A helical minibinder against glycine cleavage system protein H

The starting design is a 94-residue minibinder that lays its third and fourth helices across strands and adjoining loops of its target, glycine cleavage system protein H from Periweissella. No experiment stands behind these structures or binding outcomes; all are computed predictions.

Target sequence: MSEKWYWTVEGADGRVRIGLTDQTRTELGDVSFVDLPKIGTVLAIGDALASIEATKAVLDFDTPFAGTVVAVNTVAIDKPSILSNSSQDDNWLVVLKN

Starting binder: MKLEELKEALKELEEERKEFEKTKDPEYYYNKNKEFYEELLRKGLLKKPSALQEIFFKKFERIKNGNINKVIDIVEKIFRHIDHQIKKAIEEAQ

The two are predicted to dock like this:
């Protein structure tokens, strides 16, 4: 089974925070651009979650879970390089709610 | 390649983006952005095509007859990514 590209942290009320694993960040290299959905977007499995352009790769990630986007890492939109950091406080993408 | 031409291109793109936000005509602005991007490449202001930009163009073509809000959203992504590429070129020219 392939390693998941993402990590998750469950929160209250069916919330799931999703971010980039160490392996995915290594495959990408230094991130220069990220595109994330708007808060309020309803995602089904197979819908786009994130598009990332980095020094080693360009990756387009589909959501692993259905849900509504309730939070987005807006700091990463302005400073995408934080997604290359090892801290989950930096390399998270969205929070989804079922 | 000139820094001033890149700064003028960025200003033009950002003015068109503001106009798009008012009018929300995705097909018109998709075509303008595609032509603008291709011109930046022809003039050598951007050194080579971006794979991600091509992904966004393909996504527009796939969904253009569907949900209008999704079509508007992809045009916004196209604006944002062209903006990014010009800014990166400016940084590299300095």
């Amino acid at each position: 089974m392939s390693e998941k590209w993402y990590w998750t942290v469950e929160g209250a009320d069916g919330r799931v925070r999703i971010g980039l694993t160490d392996q995915t960040r290594t495959e990408l290299g230094d991130v220069s651009f990220v595109d994330l959905p708007k808060i309020g977007t309803v995602l089904a499995i197979g819908d786009a979650l994130a598009s990332i352009e980095a020094t080693k790769a360009v990756l387009d990630f589909d959501t692993p879970f259905a849900g509504t986007v309730v939070a987005v890492n807006t700091v990463a939109i302005d400073k995408p390089s934080i997604l290359s950091n090892s801290s989950q406080d930096d390399n998270w993408l969205v929070v989804l709610k079922n | 390649m000139k820094l001033e031409e890149l700064k003028e291109a960025l200003k033009e793109l950002e003015e068109e983006r503001k106009e798009f936000e008012k009018t929300k005509d995705p097909e018109y602005y998709y075509n303008k952005n595609k032509e603008f991007y291709e011109e930046l490449l022809r003039k050598g202001l951007l050194k080579k095509p971006s794979a991600l930009q091509e992904i966004f163009f393909k996504k527009f073509e796939r969904i253009k007859n569907g949900n209008i809000n999704k079509v508007i959203d992809i045009v916004e992504k196209i604006f944002r990514h062209i903006d990014h590429q010009i800014k990166k070129a400016i940084e590299e020219a300095q």

The binder's Leu52, Phe56, Arg80, His81 and His84 gather around target Phe33. Nearby, binder Lys77 and Arg80 pair with target Asp35, binder Lys59 with target Asp60, and binder Asp73 and Glu76 with target Lys38. Each variant is made from, and compared with, the best binder so far, the parent sequence.

1. H81I replaces a helix 4 histidine that rests on target Phe33 and hydrogen-bonds to target Glu53. Predicted binding shows a gain over the parent sequence, and the substitution is kept. Ile81 still contacts Phe33, while Glu53 trades binder Ser50 for binder His84 and Lys88. A nonpolar side chain probably suits the ring, provided its neighbours satisfy the carboxylate.

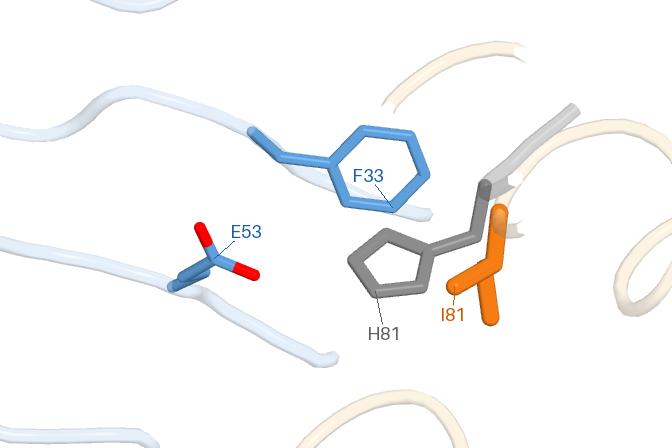
H81I beside target Phe33 and Glu53, with the old side chain gray, the new one orange and target residues blue. Here and below, any dashes link polar atoms that lie close in one sampled model; the discussion ignores those that don't recur across predictions.

2. D73W and K77N replace helix 4 residues that form salt bridges with target Lys38 and Asp35, respectively. The pair is expected to weaken the complex greatly. No reliable pose emerges; lost charge pairing is a plausible cause, but the two effects cannot be separated.

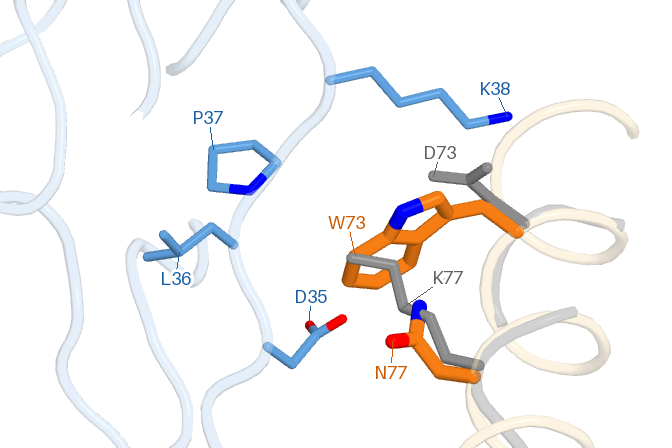
D73W and K77N laid onto the parent pose, near target Asp35, Pro37 and Lys38.

3. R80N shortens a helix 4 arginine that lies against target Phe33, pairs with target Asp35 and hydrogen-bonds to the target's Val34 backbone. In this variant, the binder's modelled hold is much weaker. Asn80 only grazes Phe33 and Asp35, although binder Ile55 gains contact with target Asp60. Asparagine apparently lacks the necessary charge and reach.

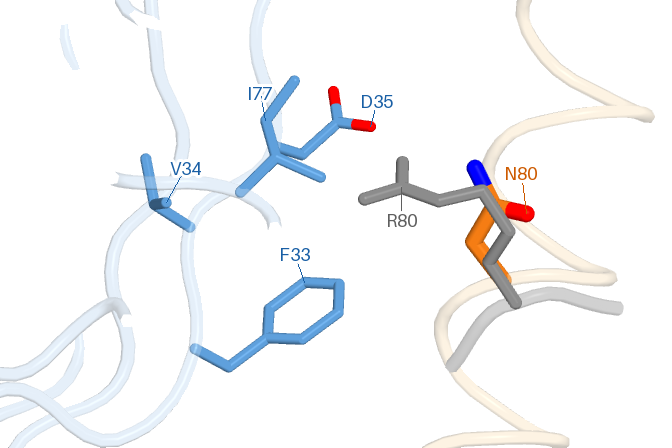
R80N with target Phe33, Val34 and Asp35.

4. A51L enlarges a helix 3 alanine that touches target Val58. The computed result is a large loss of binding. Leu51 meets the same valine, so the contacts do not explain the drop.

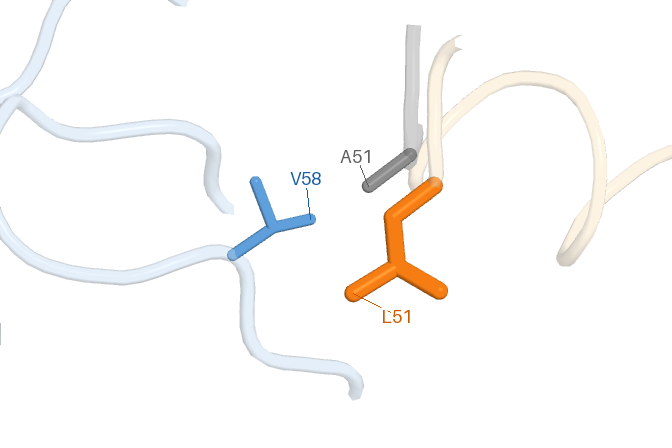
A51L beside target Val58.

5. H84F changes the helix 4 histidine that sits against target Phe33 and hydrogen-bonds to target Glu53. It is expected to weaken the complex sharply. The binder cannot be placed with confidence, perhaps because phenylalanine keeps a ring but offers the carboxylate no hydrogen bond.

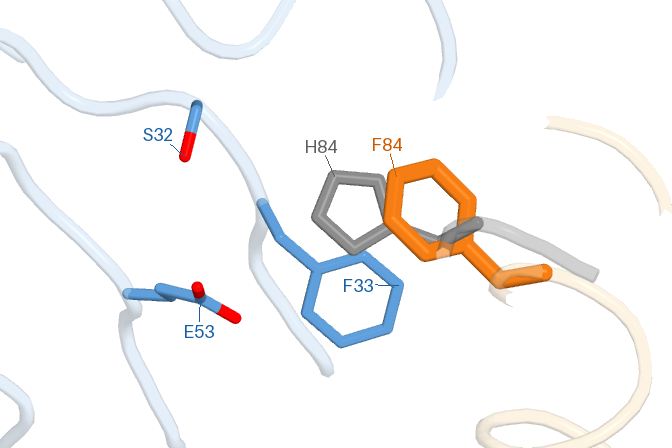
H84F with target Ser32, Phe33 and Glu53.

6. K77F puts an aromatic ring in place of the lysine paired with target Asp35. The binder's predicted hold is far weaker. Its placement becomes uncertain, and the likely problem is that an acidic site has lost a positive partner.

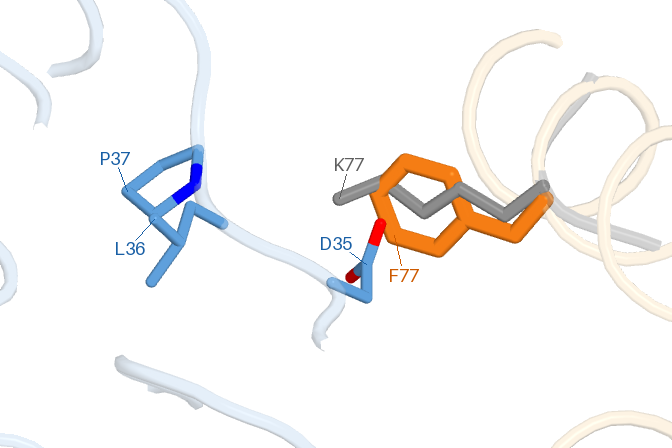
K77F laid onto the parent pose, near target Asp35, Leu36 and Pro37.

7. K77R exchanges that same partner of target Asp35 for arginine. Modelled binding improves, and this variant becomes the parent sequence. Arg77 keeps the salt bridge, lies against target Pro37 and Ala48, and hydrogen-bonds to the backbone of target Ala48 and Leu49. The guanidinium group probably helps by engaging acid and backbone together. Elsewhere, binder Leu52, Ile55 and Phe56 pick up target Ser51, Asp60 and Ala48, respectively, while some contacts go, including the bridge from binder Asp73 to target Lys38.

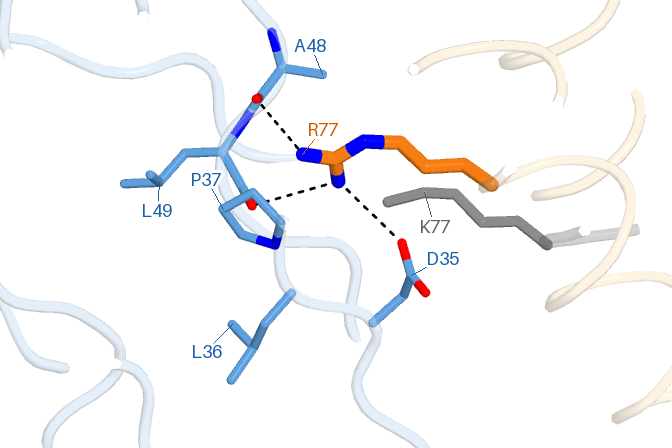
K77R with target Asp35, Pro37, Ala48 and Leu49.

8. K22E changes a helix 1 lysine with no lasting target contact, and F56Y a helix 3 phenylalanine resting on target Ala48 and Asp60. Together they are expected to strengthen the complex, and both are carried forward. Tyr56 preserves the packing and adds hydrogen bonds to target Ser51 and Asp60, while Glu22 remains unengaged. The hydroxyl is the more obvious explanation, but neither substitution is tested alone.

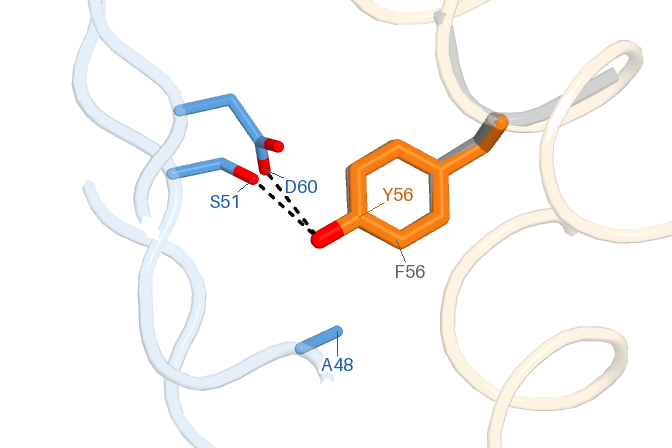
F56Y with target Ala48, Ser51 and Asp60.

9. K7E alters another helix 1 lysine without a steady target partner, while H84Y replaces the histidine contacting target Phe33 and Glu53. The prediction is a loss of binding relative to the parent sequence. Tyr84 keeps both partners, including the hydrogen bond, which may explain why it is better tolerated than phenylalanine. Binder Ile81 and Lys88 regain Phe33 and Glu53, respectively, but binder Tyr56 loses its packing against target Asp60. These mixed changes give no clear cause, and Glu7 could contribute despite making no persistent contact.

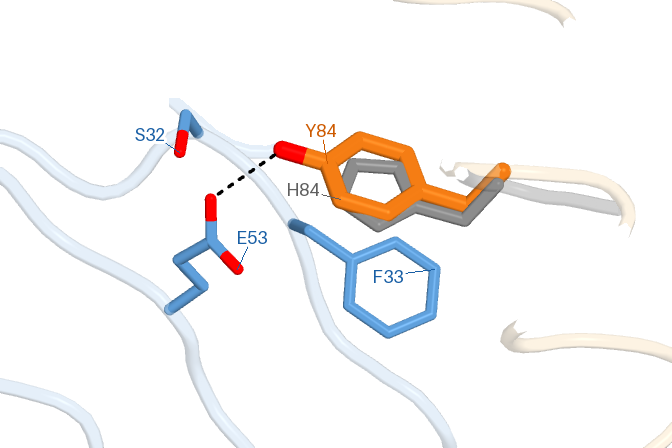
H84Y with target Ser32, Phe33 and Glu53.

10. H84D puts an acid where histidine meets target Phe33 and Glu53. This is expected to weaken the complex severely. There is no dependable pose, but aspartate would presumably repel Glu53 and offer Phe33 little surface.

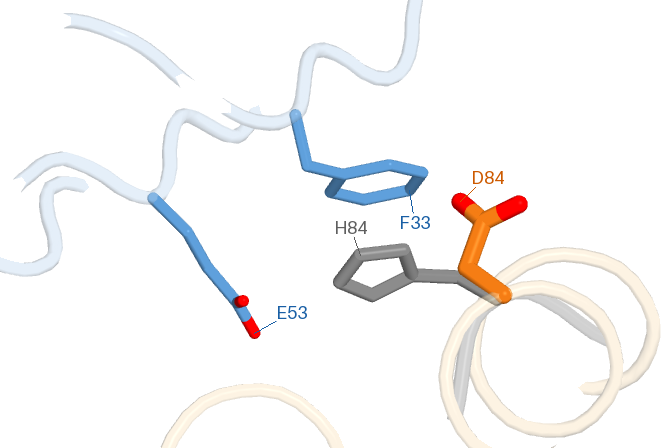
H84D laid onto the parent pose, beside target Phe33 and Glu53.

11. I74M replaces a helix 4 isoleucine that just brushes target Ala48, and R77Y the arginine linking target Asp35 to the target backbone. The binder's computed hold is much weaker. No convincing arrangement is found. Losing the arginine's charge would fit the K77F result, although the methionine may share responsibility.

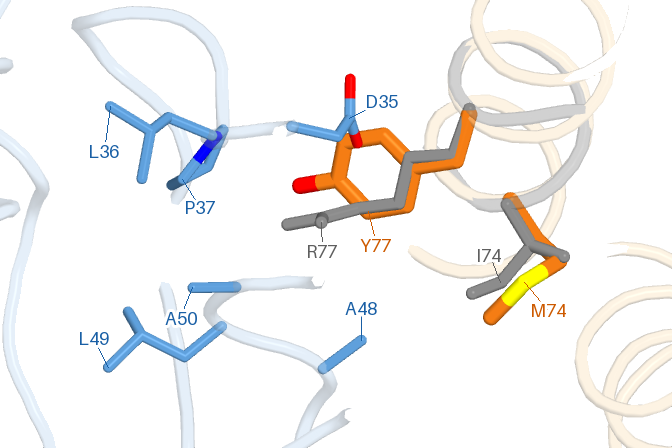
I74M and R77Y laid onto the parent pose, near target Asp35, Pro37, Ala48 and Leu49.

12. R80M replaces an arginine that now pairs with target Asp35 and hydrogen-bonds to the target's Leu36 backbone. Predicted binding falls far below that of the parent sequence. Met80 touches target Phe33 and Asp35 without either polar interaction, and binder Tyr56 switches a hydrogen bond from target Asp60 to Asp35. Length and packing alone seem insufficient here.

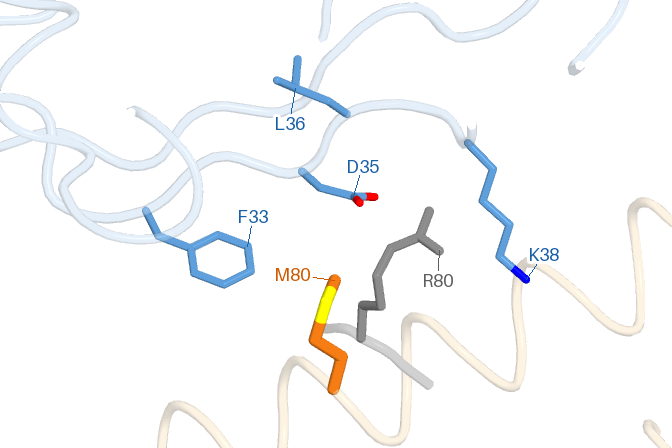
R80M with target Phe33, Asp35, Leu36 and Lys38.

13. L52K changes the helix 3 leucine nestled among target Phe33, Ser51, Glu53 and Val58. The substitution is expected to weaken the complex greatly. The pose is unresolved; burying a charge against Phe33 and Val58 probably costs more than nearby Glu53 could repay.

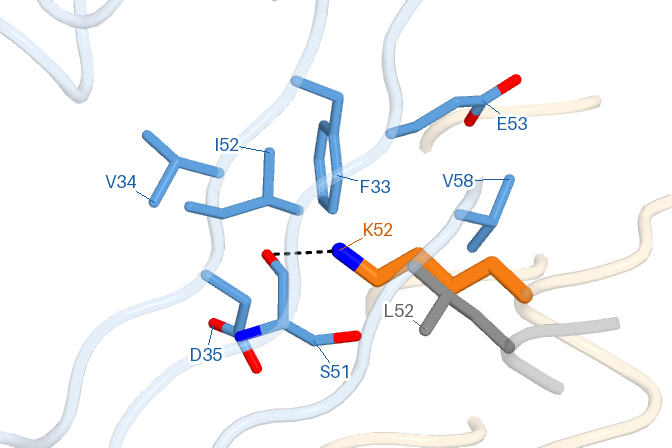
L52K among target Phe33, Ser51, Glu53 and Val58.

14. I55Q places an amide where a helix 3 isoleucine leans on target Asp60. In this variant, the binder's modelled hold is far weaker. Gln55 scarcely reaches Asp60, and binder Tyr56 loses its packing against target Ala48 and Asp60. The branched isoleucine may therefore help seat its neighbour.

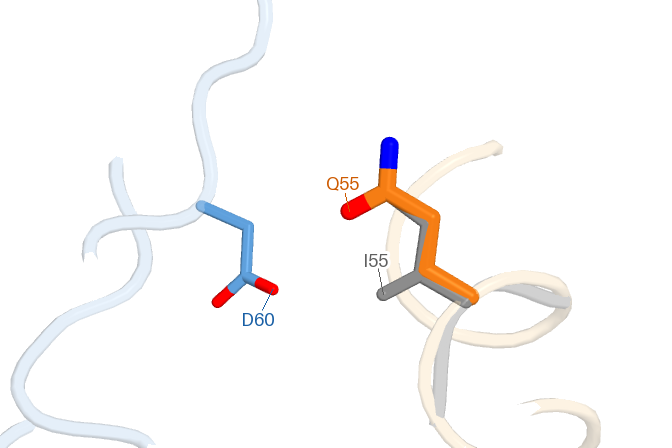
I55Q beside target Asp60.

15. R80Y substitutes tyrosine for the arginine engaging target Asp35 and the target's Leu36 backbone. The computed outcome is a large loss of binding. No trustworthy pose results; as with asparagine and methionine, the missing positive charge is the likely cause.

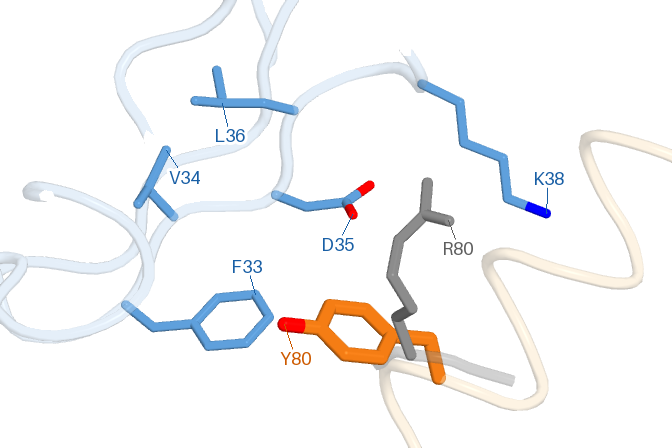
R80Y with target Phe33, Asp35, Leu36 and Lys38.

16. K59Y replaces a helix 3 lysine that touches target Ala48 and bridges target Asp60 and Asp62, while H84I replaces the histidine at target Phe33 and Glu53. The combination is expected to weaken the complex sharply. The binder has no well-defined placement. Both substitutions take partners from target carboxylates, so either could be responsible.

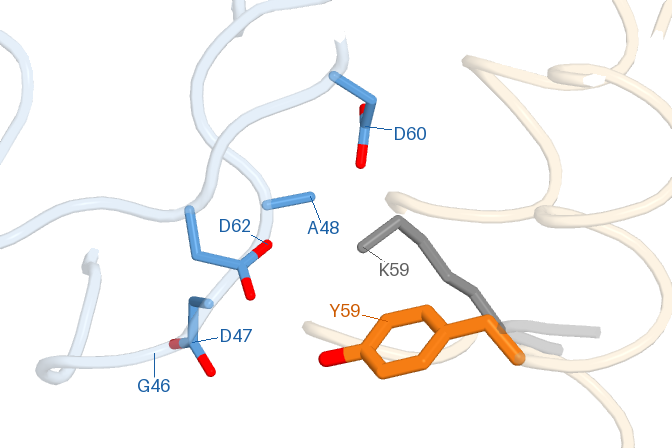
K59Y laid onto the parent pose, near target Ala48, Asp60 and Asp62.

17. K59Q changes only the lysine bridging target Asp60 and Asp62. The binder's predicted hold is much weaker. Gln59 hydrogen-bonds to Asp60, but the salt bridges are gone, and binder Tyr56 leaves target Ala48 and Asp60 for target Asp35 and packing against target Ser51. A neutral donor appears unable to replace the charge.

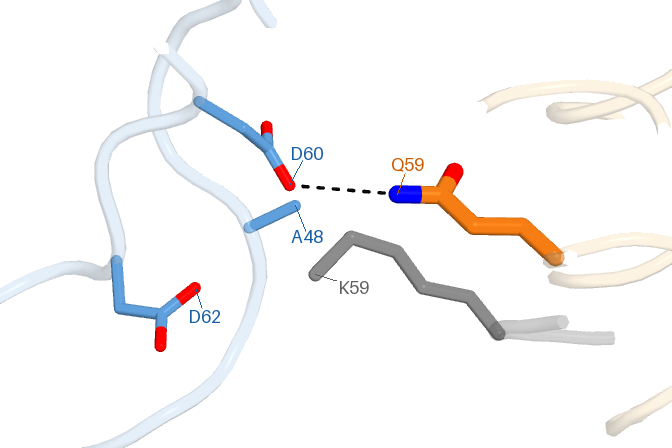
K59Q with target Ala48, Asp60 and Asp62.

The best design is variant 8, carrying K22E, F56Y, K77R and H81I. It has a confidently modelled interface and is predicted to bind far better than the starting design.

Final binder: MKLEELKEALKELEEERKEFEETKDPEYYYNKNKEFYEELLRKGLLKKPSALQEIYFKKFERIKNGNINKVIDIVERIFRIIDHQIKKAIEEAQ

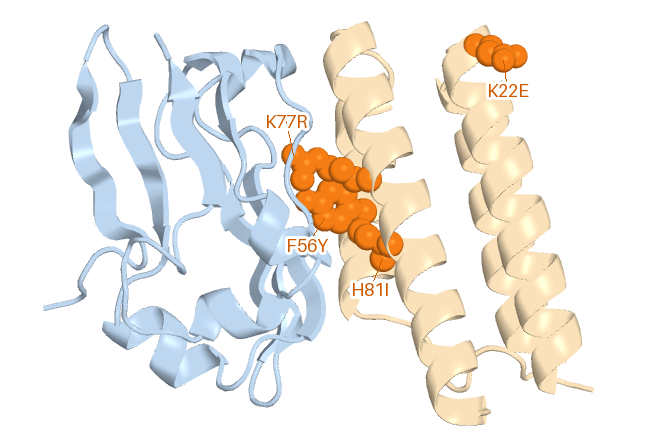
The final complex, with the target pale blue, the binder pale orange and side chains that differ from the start as orange spheres.

The predictions favor a binder that covers target Phe33 and supplies positive partners for the surrounding acids. On helix 3, that means nonpolar Leu52 against target Phe33 and Val58, a small Ala51, Ile55 against target Asp60, and Lys59 between target Asp60 and Asp62. Binder Tyr56 combines packing with hydrogen bonds, though its benefit is seen only alongside K22E.

On helix 4, they favor arginines at 77 and 80, each reaching both target Asp35 and the target backbone, isoleucine over histidine at 81, and histidine at 84 to serve target Phe33 and Glu53 together. Binder Lys70 and Glu76 add salt bridges to target Asp47 and Lys38, respectively, but their importance is untested. The changes to avoid are neutral side chains at binder positions 59, 77 and 80, even large aromatic ones; lysine at 52; leucine at 51; glutamine at 55; and an acidic or purely nonpolar residue at 84.